Side-chain preferences of a minibinder against an SseB N-terminal domain protein

The target was an SseB protein N-terminal domain-containing protein from an Erysipelotrichaceae bacterium, possibly a single domain of a longer chain. Its site combined an exposed strand with neighbouring loops and helices.

Target sequence: MKKYTDSMDIRMDAKLDQLLSQRKAPLSEEGMNQVLRDLTMHLTGNTVFACAVYPKEEALSKIDIHAADIEKADVMQGNDNEKYFPVYTDIDHLKKAKPVLKIGEFIYLMDKQDILDFLNSNEKVAAAVANPMEDDLLLYRMQLQNMIQIGRDSQKR

Starting binder: GFTFTEEIDANDEDDSEERRRLIREELEENERILRELREEVRTSEDGEEAEDKLFRYVLDAKDPRAFQ

Computed backbone of the complex, before any changes:
Amino acid sequence: MKKYTDSMDIRMDAKLDQLLSQRKAPLSEEGMNQVLRDLTMHLTGNTVFACAVYPKEEALSKIDIHAADIEKADVMQGNDNEKYFPVYTDIDHLKKAKPVLKIGEFIYLMDKQDILDFLNSNEKVAAAVANPMEDDLLLYRMQLQNMIQIGRDSQKR
Amino acid sequence: GFTFTEEIDANDEDDSEERRRLIREELEENERILRELREEVRTSEDGEEAEDKLFRYVLDAKDPRAFQ
């Protein structure tokens, strides 16, 4: 996962934002099934999420880190008493939720494999949640694994 | 919804080895199932039905413990 700096030009994923907005709309069963299909297929592509974590001291100088380089993270408690790791579809969503970072907290860009590696290293966390309190898109280990595998196989074609 | 935010220690190794093993086993089984469904898509005469079955599996795989 790559460290984000304000000098980086990160394009918004306008299609993902559109699909997430449609997912929240009142739709017929067929319409919702179509949106969920389109969303899933989009997520099998190269999707990148912003996250805020506390890297280990030895990793502070690194541009690229792994799940093992993370010392601490903020998670959200769900009403089901499970823990969820917040991720964001772009920097603007993250900054809206965390306008001021805590000391030792930095922004990193995670692909689906980075998120899955974090979840597998932190088994107390049930899933990632993209854009919590807005879109609330839950990303479980098995969904991430499925989307990663489908994305790989599509590239071989 | 969500009730509150808390800080956790990442990569905490105490008391987690059994849960980590369980997660790994569930992910290995899921990978096997996904491979079988993708093979069915490649070989089936009714590729549309096989693709719909694959899509439903991808979508419904929210939590390994919830597959029952």

The 68-residue binder laid its N-terminal segment along the target strand around Gln77, while its two helices met the target around Arg37 and from Arg141 to Asp153. All structures and binding outcomes here were computed, not measured. Each variant was built on, and compared with, the best design so far, termed the reference. Substituted residues belong to the binder, and their contact partners to the target.

The first variant combined p.Gly1Ser and p.Phe2His. Gly1 had formed a backbone hydrogen bond with Asn79, and the strand residue Phe2 lay against Met76, Tyr84, Val129 and their neighbours. The predicted effect was negative, and the reference was kept. The binder could not be placed reliably. Histidine probably suited this largely hydrophobic patch poorly, although serine may have contributed.

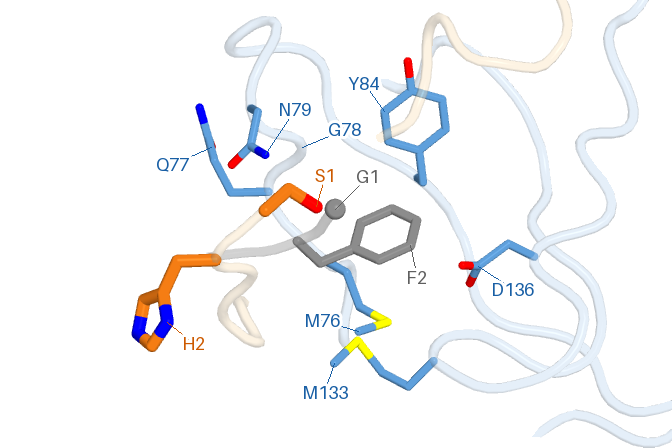
Substitutions p.Phe2His and p.Gly1Ser, overlaid on the earlier pose near target Met76, Asn79 and Tyr84, with old side chains gray, new ones orange and target residues blue. Dashes in these pictures mark polar contacts in a single prediction; the text counts only contacts that most of the models share.

Next came p.Thr5Ala, p.Ala10Gly and p.Arg38His. In the N-terminal loop, Thr5 had touched Asp74 and Ala10 had met Ile70 and Glu71; on the first helix, Arg38 contacted Ile150 and formed a salt bridge with Asp153. The variant was predicted to weaken binding greatly and was dropped. No dependable pose emerged. Smaller side chains and a flexible glycine may have loosened the loop, but the cause was not isolated.

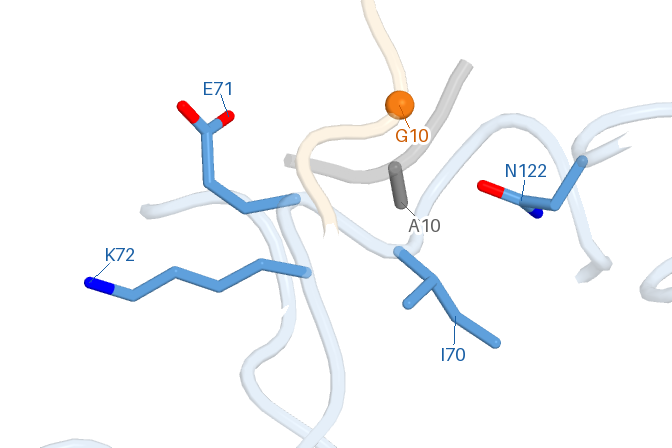
Substitution p.Ala10Gly beside target Ile70, Glu71 and Lys72.

Another variant carried p.Phe4Trp, p.Ile8Val and p.Arg38Leu. Phe4 had paired with Gln77, Ile8 had touched Val75 and bonded to the Ala73 backbone, and Arg38 bridged to Asp153. Together they were expected to enhance affinity, and this became the reference. Trp4 spread across Asp74, Val75, Met76, Pro86 and Lys98, Val8 added Asn122 and Val125, and Leu38 met Gln149 and Asp153. Broader nonpolar contact plausibly outweighed the lost salt bridge.

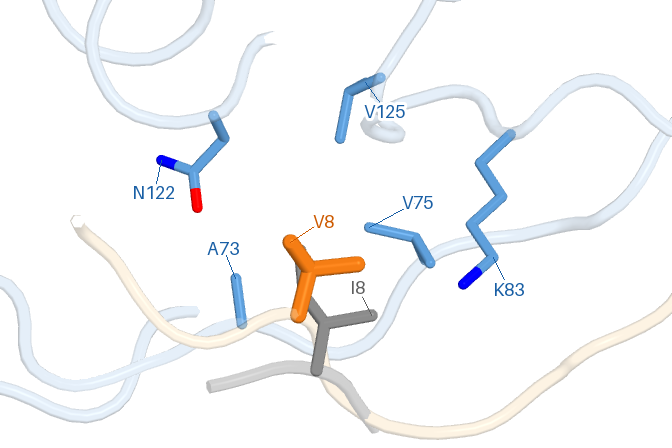
Substitution p.Ile8Val among target Ala73, Val75, Asn122 and Val125.

Substitutions p.Arg35Val and p.Phe67Ala replaced a first-helix residue that grazed Gln149 and a tail residue with no persistent partner. In prediction the variant scored below the reference, which stayed. Neither new residue engaged the target consistently, and the contacts did not explain the decline.

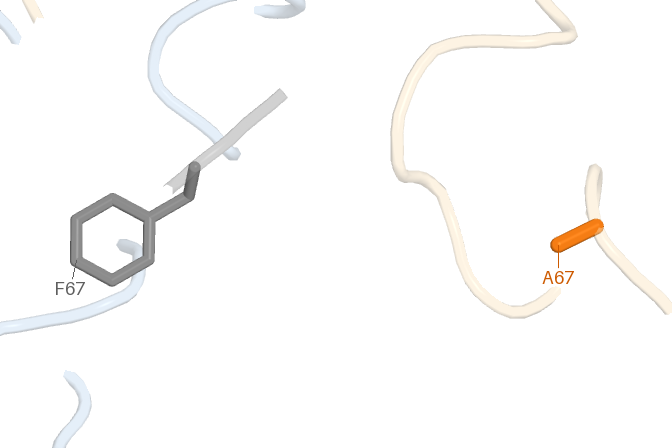
Substitution p.Phe67Ala, with the old binder overlaid on the new pose and no target residue near enough to draw.

In the first helix, p.Arg20His and p.Arg35Tyr altered the arginine that formed a salt bridge with Glu123 and the one skimming Gln149. They were predicted to diminish binding and were not retained. His20 hydrogen-bonded to Glu123, while Tyr35 found no stable partner. A mostly neutral histidine may have been a poor replacement for the charge pair, although both variants lacking Arg35 had now fallen short.

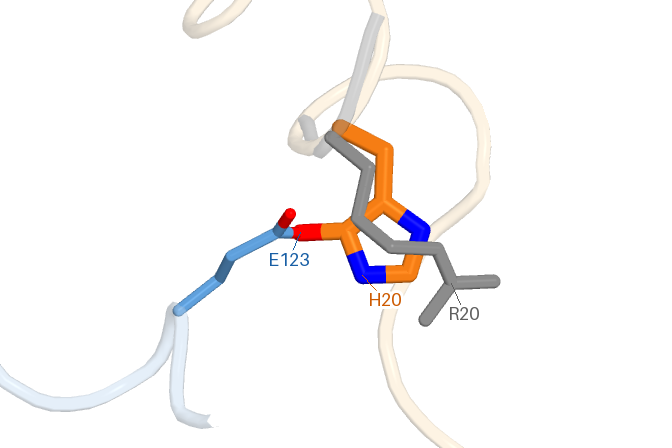
Substitution p.Arg20His facing target Glu123.

Tyrosines were introduced by p.Trp4Tyr and p.Leu38Tyr, where Trp4 had covered the surface around Met76 and Pro86, and Leu38 had met Gln149 and Asp153. The predicted effect was strongly negative, leaving the reference unchanged. The binding mode became uncertain. Tyrosine may have covered less than the indole at position 4, or been too bulky at position 38.

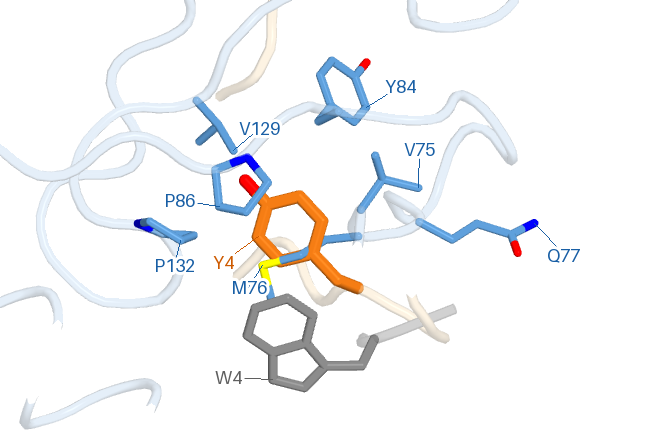
Substitution p.Trp4Tyr, overlaid on the earlier pose near target Met76, Tyr84 and Pro86.

The pair p.Leu34Asn and p.Leu59Ile affected both helices: Leu34 had rested against Asn146 and Gln149, and Leu59 against Leu36. This variant was predicted to strengthen binding and was adopted. Asn34 kept both neighbours and hydrogen-bonded to Gln149, while Ile59 retained Leu36 and made a backbone hydrogen bond to Gln143. An amide seemed well matched to two target amides, though the credit could not be divided.

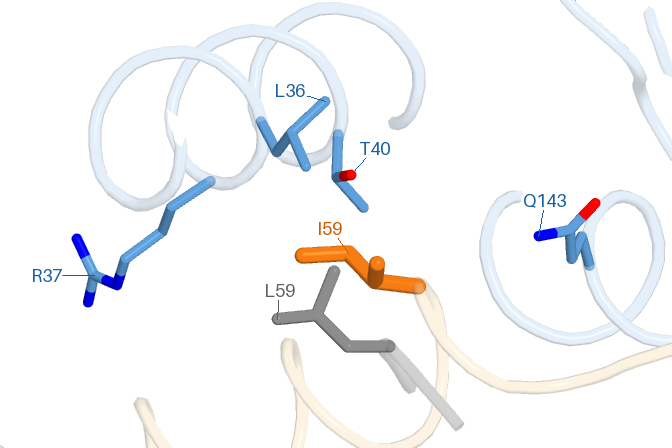
Substitution p.Leu59Ile near target Leu36, Arg37, Thr40 and Gln143.

With p.Thr5Val and p.Leu54Met, the residues replaced were Thr5, which ran along Val75, Met76 and Gln77, and Leu54, which touched Ile150 from the second helix. Predicted binding was essentially unchanged, so the reference stood. Val5 preserved the backbone bond to Val75 and Met54 still reached Ile150, suggesting that both positions tolerated conservative exchanges.

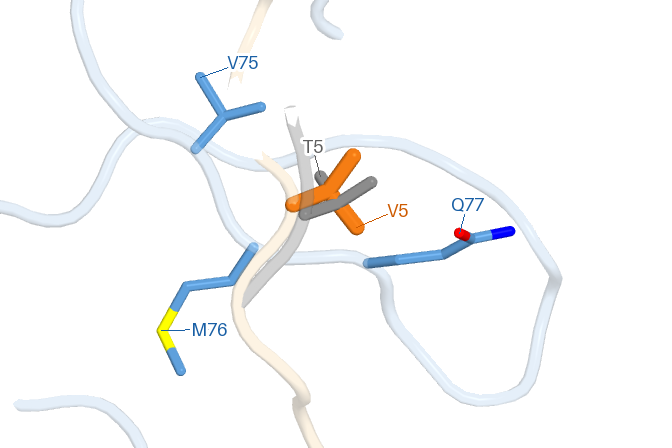
Substitution p.Thr5Val alongside target Val75, Met76 and Gln77.

Substitutions p.Arg20Leu and p.Leu27Phe followed in the first helix. Arg20 had paired with Glu123, and Leu27 had nestled among Arg141, Met142 and Gln145. The variant was expected to reduce affinity sharply and was discarded. Leu20 scarcely reached Glu123, and Phe27 left Met142 for Leu116 and Asn120. Both the missing charge pair and the displaced ring were plausible causes.

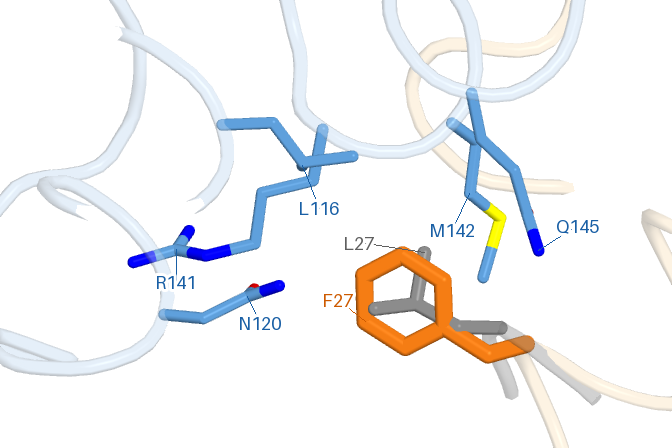
Substitution p.Leu27Phe among target Leu116, Asn120, Arg141 and Met142.

Charges were introduced by p.Asn30Asp and p.Ile59Lys. Asn30 had hydrogen-bonded to Gln145, Asn146 and the Met142 backbone, while Ile59 touched Leu36. The model scored this variant far below the reference, and it was set aside. Its placement could not be trusted. Aspartate lacks the hydrogen-bond donor of asparagine, and lysine would bring positive charge near the target's Leu36 and Arg37; either might have disrupted the interface.

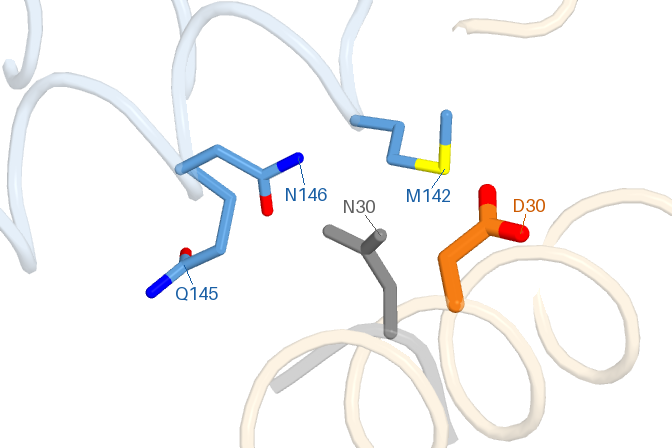
Substitution p.Asn30Asp near target Met142, Gln145 and Asn146.

The combination of p.Val58Phe and p.Ala61Thr enlarged residues in and just after the second helix. Val58 had touched Thr40 and Asn146, Ala61 had touched Met142, and both backbones bonded to Gln143. A large loss of binding was predicted, and the reference remained. Phe58 reached Met147, but Thr61 only brushed Met142, and the backbone bonds to Gln143 from binder positions 58, 59 and 61 disappeared. The added bulk probably held the main chain away.

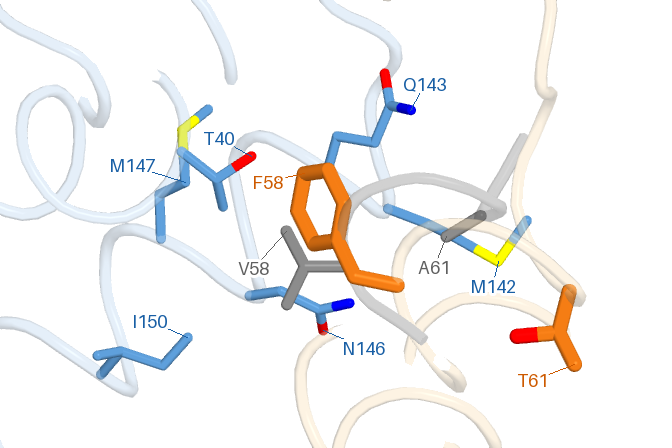
Substitutions p.Val58Phe and p.Ala61Thr near target Thr40, Met142, Gln143 and Asn146.

In p.Ser16Asp with p.Asn34Phe, both original residues had made hydrogen bonds, the loop residue Ser16 with Glu123 and Asn34 with Gln149. The pair was predicted to diminish binding substantially and was rejected. Asp16 disengaged, perhaps repelled by Glu123. Phe34 lost the hydrogen bond and reached Ile150, apparently displacing the binder's Leu38 and Leu54 from it.

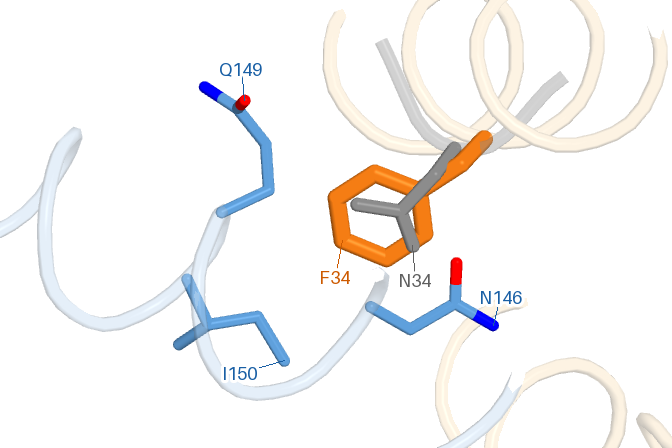
Substitution p.Asn34Phe beside target Asn146, Gln149 and Ile150.

Two leucines became isomers through p.Leu27Ile and p.Leu54Ile; the first had contacted Arg141, Met142 and Gln145, the second Ile150. The predicted effect was markedly negative, and neither was kept. Ile27 lost Arg141, whereas Ile54 retained Ile150 and added Met41. The binder's Asn30 and Asn34 each lost a hydrogen bond, so branching closer to the backbone may have shifted the helices.

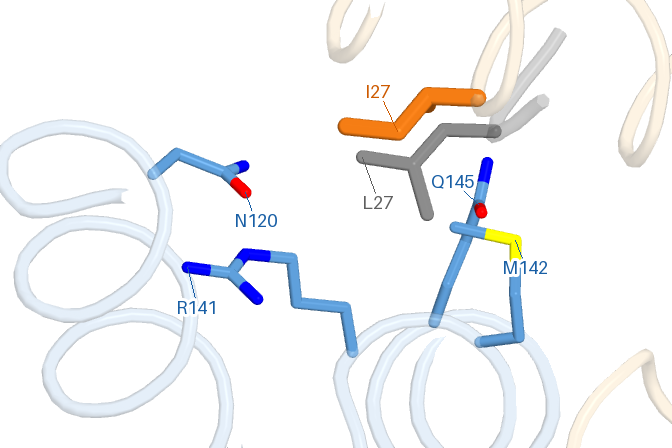
Substitution p.Leu27Ile near target Arg141, Met142 and Gln145.

The loops were altered by p.Glu7Pro and p.Pro64Gly. Glu7 had formed a salt bridge with Lys72 but lay close to the like-charged Asp74, and Pro64 had touched Met142. These substitutions were predicted to boost binding and were carried forward. Pro7 made only glancing contact and Gly64 nothing lasting, but the backbone of the binder's Phe67 now bonded to Arg23. Relieved repulsion, a stiffer N-terminal loop or a freer tail could each have helped.

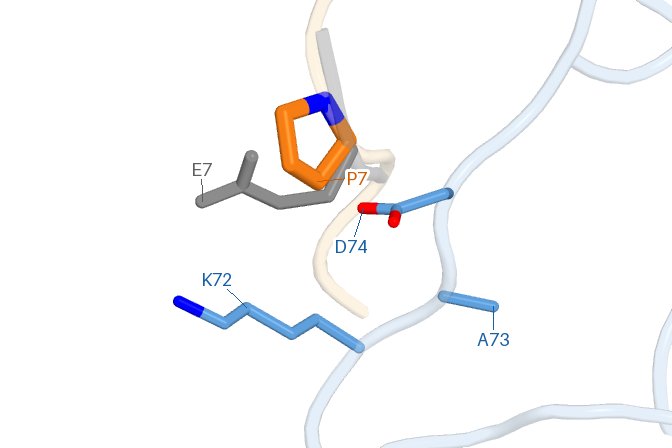
Substitution p.Glu7Pro beside target Lys72, Ala73 and Asp74.

Substitutions p.Leu27Thr and p.Glu31Leu changed the leucine lying against Arg141, Met142 and Gln145, and a glutamate at the fringe of Gln145 and Gln149. The variant scored far below the reference in prediction and was abandoned. Both new residues contacted only Gln145, Thr27 with a hydrogen bond, and the binder's Ile23 lost Glu123 and Arg141. Threonine was probably too short to fill the space leucine had occupied.

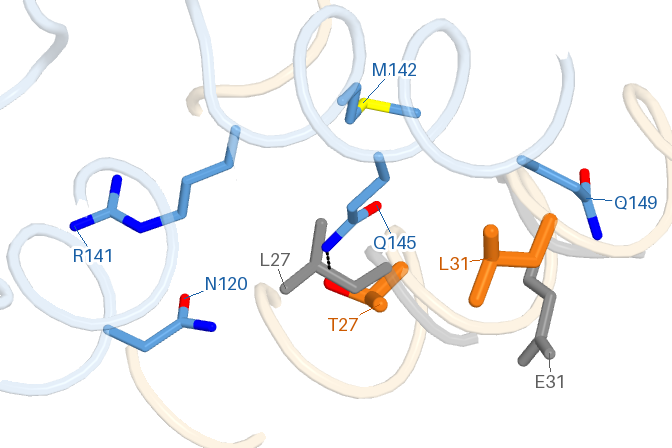
Substitutions p.Leu27Thr and p.Glu31Leu near target Arg141, Met142, Gln145 and Gln149.

Substitutions p.Arg56Asp and p.Gln68Arg concerned a second-helix residue without a regular partner and the terminal residue, which lightly touched Arg23. The predicted effect was positive, and the variant replaced the reference. Asp56 formed a salt bridge with Arg37, as the binder's Glu51 lost its own, and Arg68 hydrogen-bonded to Asn33 and lay against Leu36. Better charge matching and an anchored tail were both likely contributors.

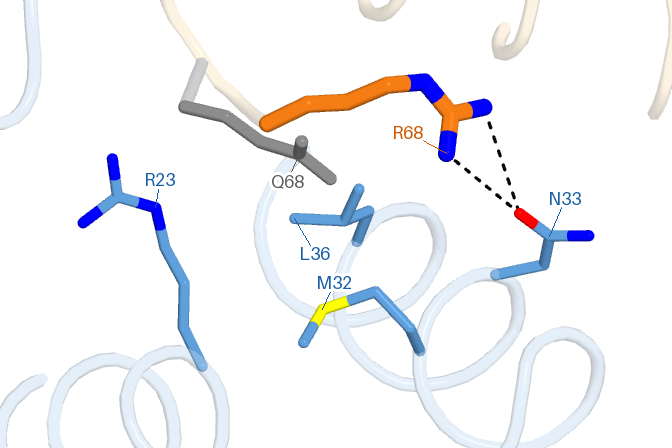
Substitution p.Gln68Arg near target Arg23, Asn33 and Leu36.

This was the best design overall, with a confidently modelled interface and predicted binding far above that of the start. It retained p.Phe4Trp, p.Glu7Pro, p.Ile8Val, p.Leu34Asn, p.Leu38Leu's parent change p.Arg38Leu, p.Arg56Asp, p.Leu59Ile, p.Pro64Gly and p.Gln68Arg. Its Phe67, once unengaged, now lay among the target's Leu43, Leu137, Leu139 and Met147.

Final binder: GFTWTEPVDANDEDDSEERRRLIREELEENERINRELLEEVRTSEDGEEAEDKLFDYVIDAKDGRAFR

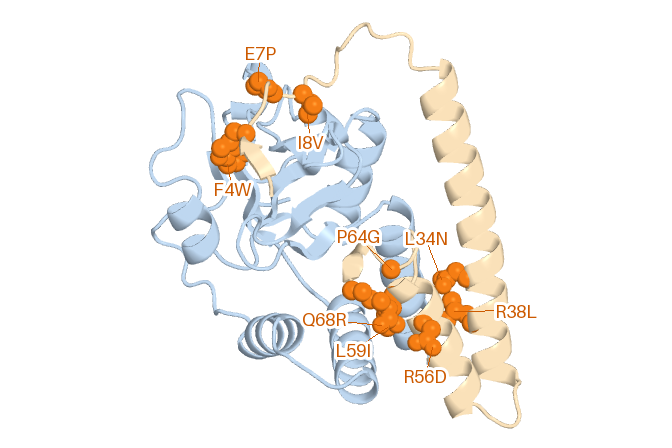
The final complex, with the target pale blue, the binder pale orange and side chains differing from the start as orange spheres.

Because substitutions were always combined, individual preferences remained inferences. The predictions favored backbone pairing along the target from Glu71 to Asn79, supported by binder Phe2 and Trp4 on the nonpolar surface around Met76 and by Val8 against Val75. At the target helix, they favored leucine at binder position 27, neutral amides at 30 and 34 facing Gln145, Asn146 and Gln149, and aliphatic residues at 38 and 54 beside Ile150. Compact residues at 58 and 61 suited the approach to Gln143, with isoleucine at 59 against Leu36. Preferred charges were complementary: binder Arg20 opposite Glu123, and binder Asp52 and Asp56 opposite Arg37, with a tail anchored through Phe67 and Arg68. The predictions disfavored variants with aromatic rings at binder positions 27, 34, 38 or 58, beta-branching at 27, an acid facing Glu123, or new charges at 30 and 59.